User: Which surface of the target, a GNAT family acetyltransferase, does this antibody Fv cover?

Target: MIRKVSIKDAKYLRDITAEELGYDVTLEFMERQIKKLVVDEEKHFIIVYEKEEIGIPIGYVHAELYESIYSEPMFNVLGLAVTKHCQTSGVGRALMEALEEEAKRRNLIGIRLNSSEKRMNAHQFYEHIGYISDKKQKRFLKVF

Starting Fv: VH: QITLKESGPTLVKPTQTLTLTCTVSGFSLTDFAVHWIRQPPGKALEWLGVILTNGKTHYNAAFMSRLTITKDNSKNQVVLTMNNMDPVDTATYYCARLSTSEDDGSYWGQGTLVTVSS VL: DIQMTQSPSSLSASVGDRVTITCKASQDVYRWLAWYQQKPGKAPKLLIYDATKRATGVPDRFSGSGYGTDFTFTISSLQPEDIATYFCQQLDKTPFTFGQGTKLEIK

Expert: It covers a loop bearing acidic E52 and E53 and hydrophobic I54 and I56, a helix carrying Y12, D15 and E19, and a patch around H85. Numbering is sequential along each chain, rather than by antibody convention. Every structure and binding change here is a computational prediction, not a measurement.

User: Heavy-chain D103, in CDR-H3, has no stable target contact. Does the D103E variant lose affinity?

Expert: No, predicted affinity is preserved. The longer acid only grazes target K8, apparently too little to matter. The starting design remains the baseline.

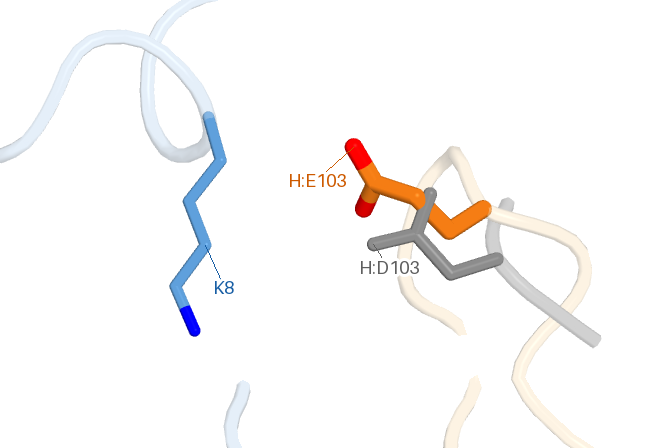
Heavy-chain D103E near target K8, with the old side chain gray, the new one orange and target residues blue. In every panel, a dashed line is a polar contact in that particular model; the text goes by what most predictions agree on, which may be fewer bonds.

User: Light-chain W32, in CDR-L1, rests against target K51, I56, I58, H85 and C86. Suppose W32V were present. Would this be a poorer binder?

Expert: Yes, a far poorer one is predicted, with no reliable bound arrangement. Valine probably cannot span the patch that tryptophan's broad ring covers.

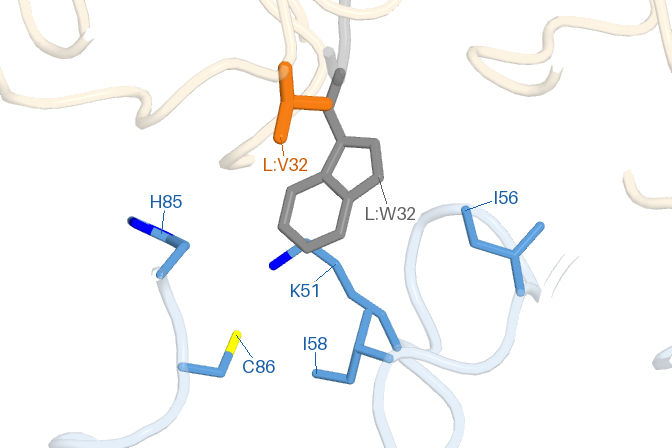
Light-chain W32V with target K51, I56, I58, H85 and C86.

User: Nearby light-chain V29 just brushes target H85. Does V29S reduce affinity?

Expert: No, it leaves computed affinity as is. Serine brushes H85 too, suggesting that another small residue fits without adding anything. Valine stays.

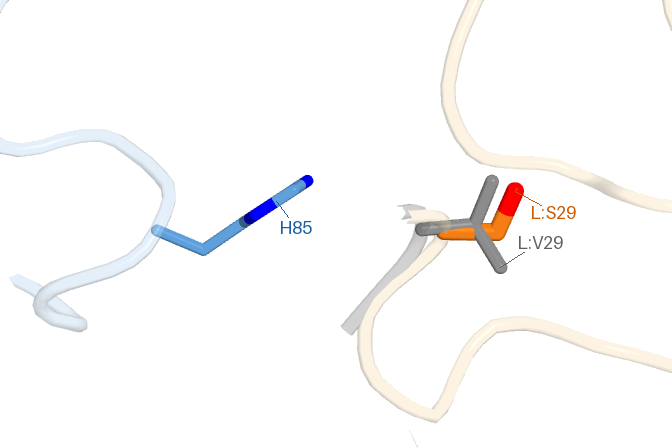
Light-chain V29S beside target H85.

User: Light-chain D28 lies against target H85. Light-chain Y30 hydrogen-bonds to E19 and touches T83 and H85, while D50, in CDR-L2, meets target Y12. Would D28T/Y30R/D50N, if built, beat the baseline?

Expert: Probably not; it is predicted to fall far short, with no dependable placement. Removing a ring and two acids may disrupt both patches, but no single mutation can be blamed.

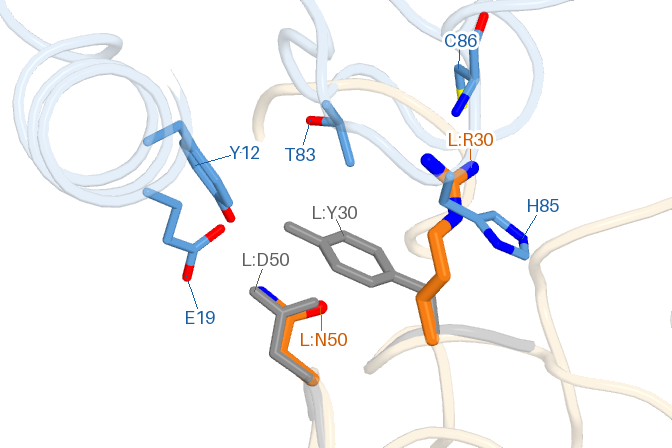
Light-chain Y30R/D50N overlaid on the baseline pose, with target Y12, E19, T83, H85 and C86.

User: Assess whether D103H, at that unengaged heavy-chain position, is likely to gain or lose affinity.

Expert: Likely neither; predicted affinity holds. Histidine finds no lasting partner either. Heavy-chain S101 gains a backbone hydrogen bond to target Y12 without evident benefit, so the baseline stands.

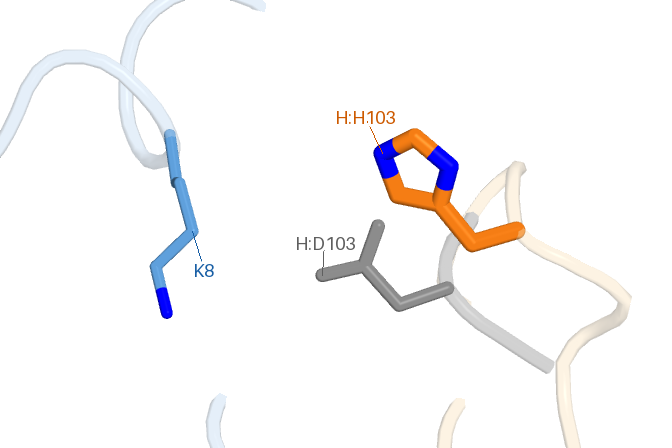
Heavy-chain D103H with target K8.

User: Heavy-chain T53, in CDR-H2, makes no consistent contact. Is T53K expected to enhance or reduce affinity?

Expert: It is expected to enhance it greatly, and becomes the baseline. Lysine lies against target M1 and forms a salt bridge with E50. Its length and positive charge probably let it engage an acid that threonine cannot reach.

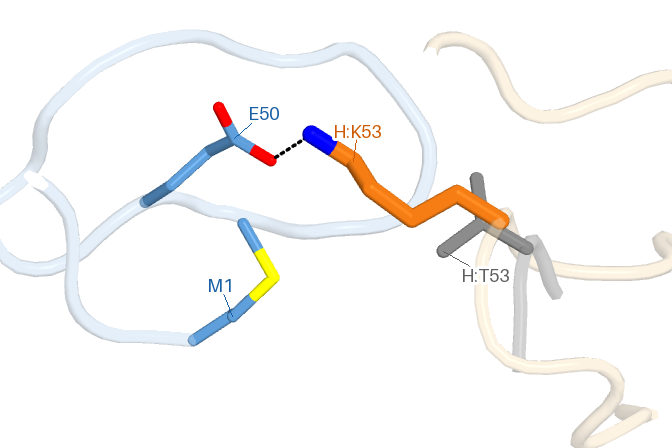
Heavy-chain T53K with target M1 and E50.

User: Light-chain V29 only skims target H85. Does the V29H variant lose affinity?

Expert: Yes, predicted affinity is lost. Histidine also skims H85, but light-chain D28 loses its packing there. Unlike small serine, the ring may crowd the loop and shift its neighbor.

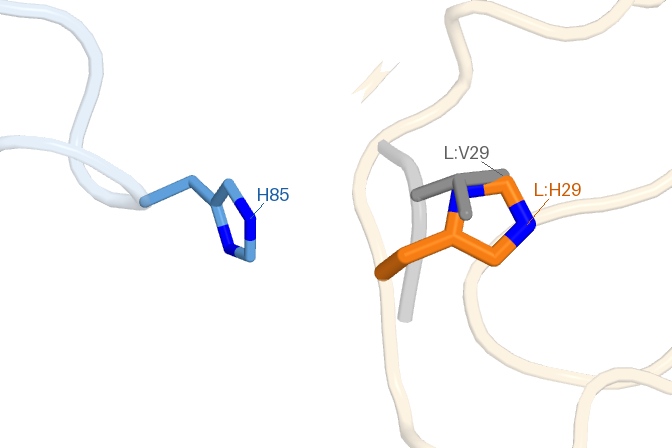
Light-chain V29H beside target H85.

User: Light-chain K53, in CDR-L2, forms a salt bridge with target D15. Suppose K53S were present. Would binding be poorer?

Expert: No, it is modelled as about as good, and the baseline is unchanged. Serine merely grazes target K11. Light-chain R31 gives up its bridge to E19 but settles against Y12, which may offset the lost charge pairs.

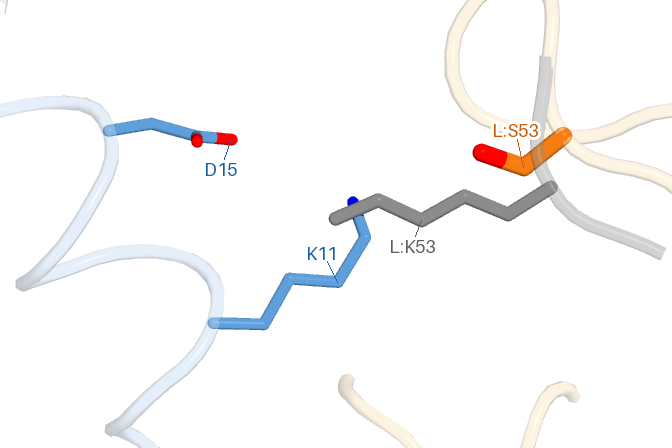
Light-chain K53S with target K11 and D15.

User: Heavy-chain K53 engages target M1 and E50, heavy-chain T100 rests on I54, and heavy-chain E102 brushes S6 and K8. Does K53T/T100R/E102D reduce affinity?

Expert: Yes, it reduces predicted affinity. Arginine hydrogen-bonds to target Y12 and, backbone to backbone, I54, while aspartate meets K8. However, threonine loses M1 and E50, and light-chain W32 leaves target K51 and I58. Undoing the helpful lysine plausibly costs most, though this trial does not separate the effects.

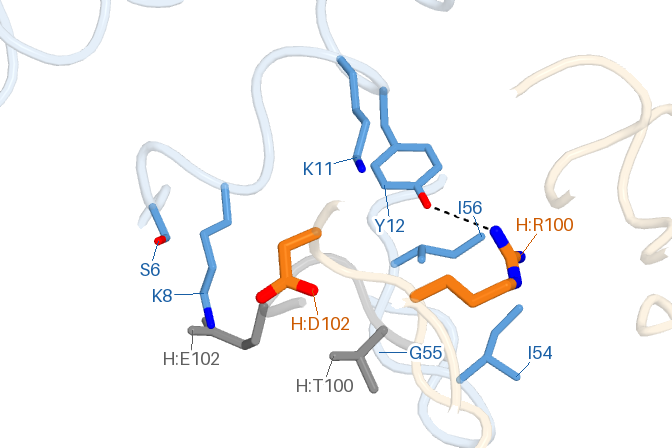
Heavy-chain T100R/E102D with target S6, K8, K11, Y12, I54, G55 and I56.

User: Heavy-chain S99, in CDR-H3, scarcely reaches target I54. Assuming S99L were built, would it beat the baseline?

Expert: Probably not; they are predicted to be even, so serine stays. Leucine makes only glancing contact with target Y12, I54 and I56, presumably burying too little hydrophobic surface to help.

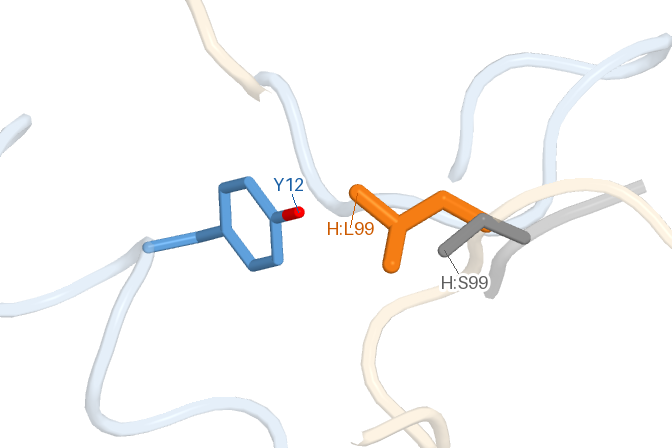
Heavy-chain S99L near target Y12.

User: Heavy-chain K53 holds target M1 and E50. Heavy-chain S101 touches Y12 and hydrogen-bonds to D9 and the G55 backbone. Light-chain L91, in CDR-L3, touches I54 and hydrogen-bonds through its backbone to K51. Assess heavy-chain K53Y/S101D with light-chain L91Y.

Expert: A large affinity loss is predicted, and no trustworthy complex emerges. The salt bridge to E50 is forfeited, aspartate may repel target D9, and tyrosine may crowd I54. Any of these could contribute.

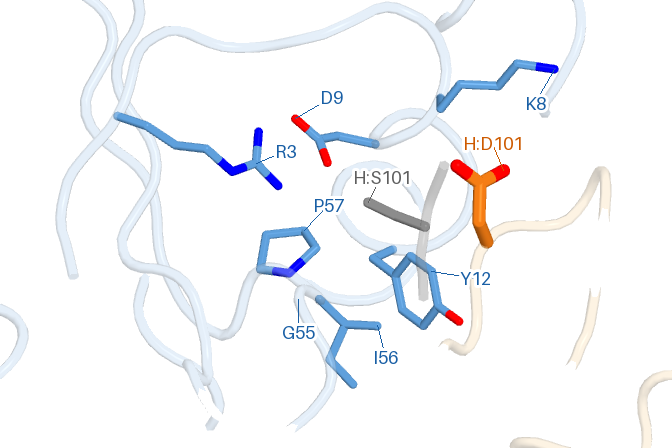
Heavy-chain S101D overlaid on the baseline pose, with target R3, K8, D9, Y12, G55, I56 and P57.

User: Heavy-chain S99 grazes target I54. Light-chain Y30 now hydrogen-bonds to E19 and T83, and light-chain W32 covers the patch around I56 and H85. Is heavy-chain S99M with light-chain Y30T/W32R expected to enhance or reduce affinity?

Expert: It is expected to do neither, and is not kept. Methionine brushes target K11, Y12, I54 and I56, threonine retains only H85, and arginine only I56. Arginine's long chain may substitute for tryptophan better than valine does, and heavy-chain H58 gains contacts with E52 and E53. Still, the contacts do not fully explain this tolerance.

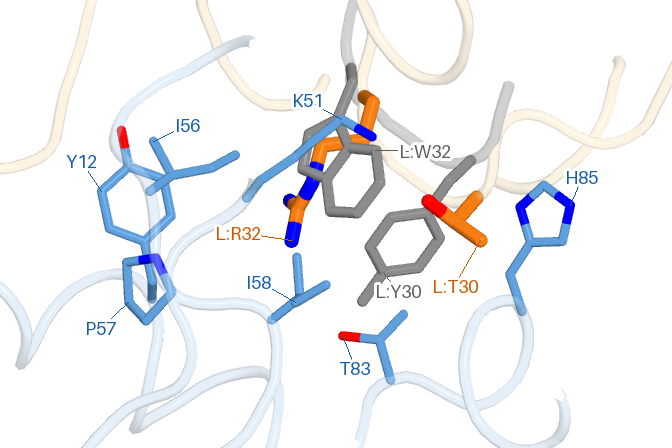
Light-chain Y30T/W32R with target Y12, K51, I56, P57, I58, T83 and H85.

User: Light-chain Y30 has those hydrogen bonds and also leans on target T83 and H85. Does Y30H alone lose affinity?

Expert: Yes, predicted affinity drops sharply. Histidine keeps only H85, and neighbors suffer: light-chain D28, R31 and W32 lose contacts with target H85, D15 and C86, respectively. Since the threonine combination tolerates losing the hydrogen bonds, this wider disturbance of CDR-L1 may be what matters.

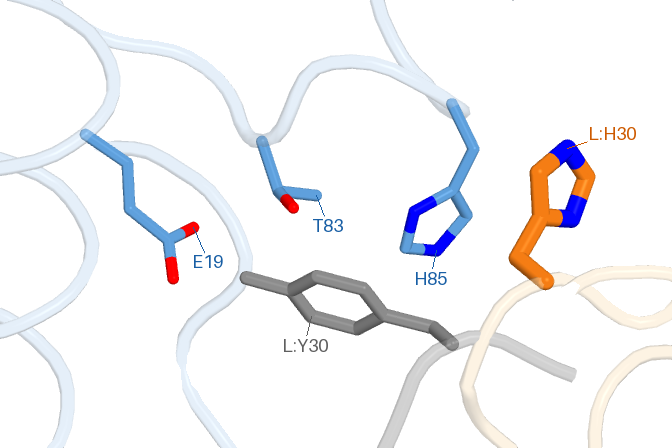
Light-chain Y30H with target E19, T83 and H85.

User: Heavy-chain H58, in CDR-H2, skims target E53, heavy-chain S99 skims I54, and light-chain K53 pairs with D15. Suppose heavy-chain H58K/S99L and light-chain K53S were present. Would this be a poorer binder?

Expert: No, a better one is predicted, and all three mutations enter the baseline. Lysine forms salt bridges with target E52 and E53. Leucine lightly touches Y12 and I54 through I56, serine grazes K11, and CDR-H3 gains contacts with G55. Charge matching by H58K is a plausible reason, since the other two are neutral individually, but it is not tested alone.

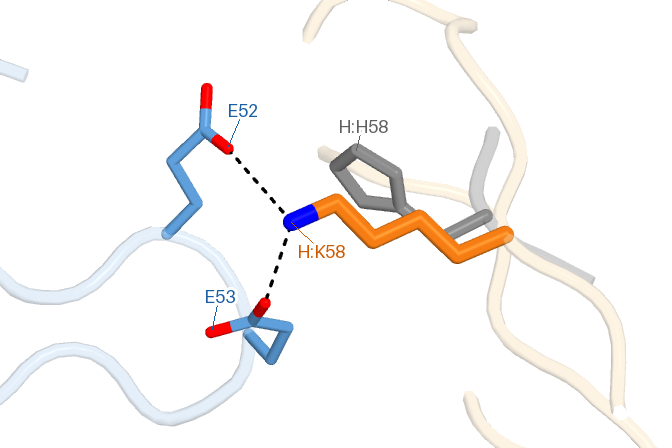
Heavy-chain H58K with target E52 and E53.

User: Heavy-chain E102 makes only faint contact with target S6 and K8. Does E102N reduce affinity?

Expert: No, computed affinity stays level. Asparagine rests against K8, perhaps trading charge attraction for closer contact. Glutamate is retained.

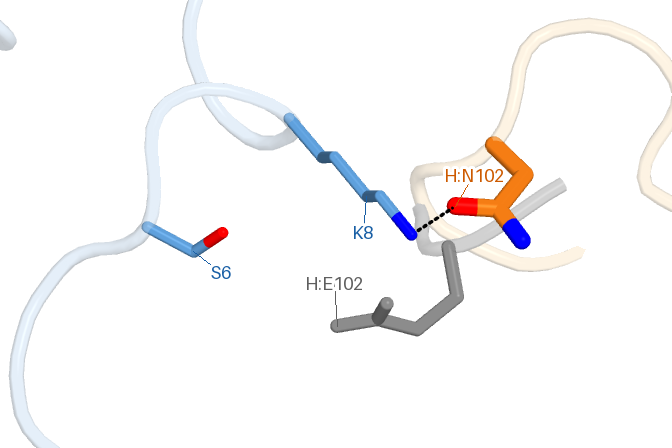
Heavy-chain E102N with target S6 and K8.

User: Heavy-chain D104, in CDR-H3, has no settled partner on the target. Assuming D104Y were built, would it beat the baseline?

Expert: Most likely, yes; it is predicted to bind better and is kept. Tyrosine hydrogen-bonds to the backbone of target K8 and lies against K11 and Y12, while heavy-chain E102 gains a salt bridge with K8. The ring probably supplies reach and packing surface that aspartate lacks.

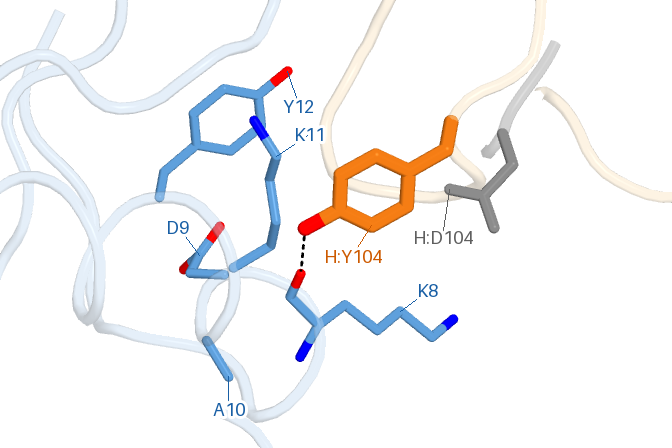
Heavy-chain D104Y with target K8, D9, A10, K11 and Y12.

User: Which design ranks best overall?

Expert: The one carrying heavy-chain T53K/H58K/S99L/D104Y and light-chain K53S. It is predicted to bind far better than the start, with a confidently modelled interface.

Its sequence: VH: QITLKESGPTLVKPTQTLTLTCTVSGFSLTDFAVHWIRQPPGKALEWLGVILKNGKTKYNAAFMSRLTITKDNSKNQVVLTMNNMDPVDTATYYCARLLTSEDYGSYWGQGTLVTVSS VL: DIQMTQSPSSLSASVGDRVTITCKASQDVYRWLAWYQQKPGKAPKLLIYDATSRATGVPDRFSGSGYGTDFTFTISSLQPEDIATYFCQQLDKTPFTFGQGTKLEIK

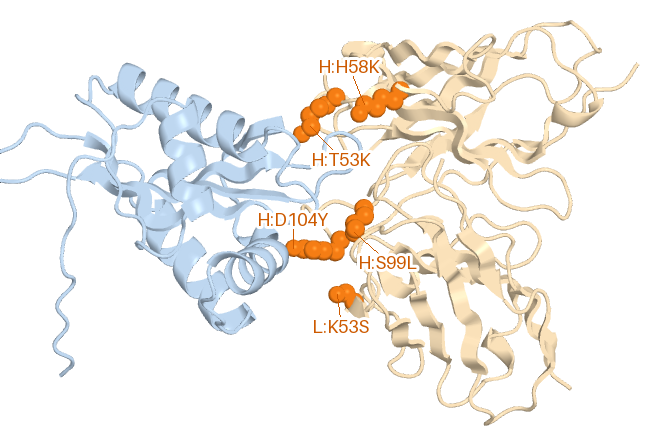
The whole final complex, with the target pale blue, the binder pale orange and side chains that differ from the start as orange spheres.

User: What does this target want from a binder?

Expert: The predictions favor long, positive side chains facing target E50, E52 and E53, as heavy-chain K53, K56 and K58 do. In CDR-H3, they favor a hydrogen-bonding aromatic at heavy-chain 104 against the target helix, with small, polar S101 retained beside target D9 and G55. On the light chain, aromatic Y30 and W32 cover the region around target H85, while L91 supplies aliphatic packing against I54.

They disfavor histidine at light-chain 29 or 30 and valine at 32, although one combination replaces both aromatics without a net cost. Light-chain D28T/Y30R/D50N and both combinations that remove heavy-chain K53 also fare poorly. The single mutations tried at heavy-chain 99, 102 and 103 and light-chain 53 change predicted affinity little, so these positions offer more freedom.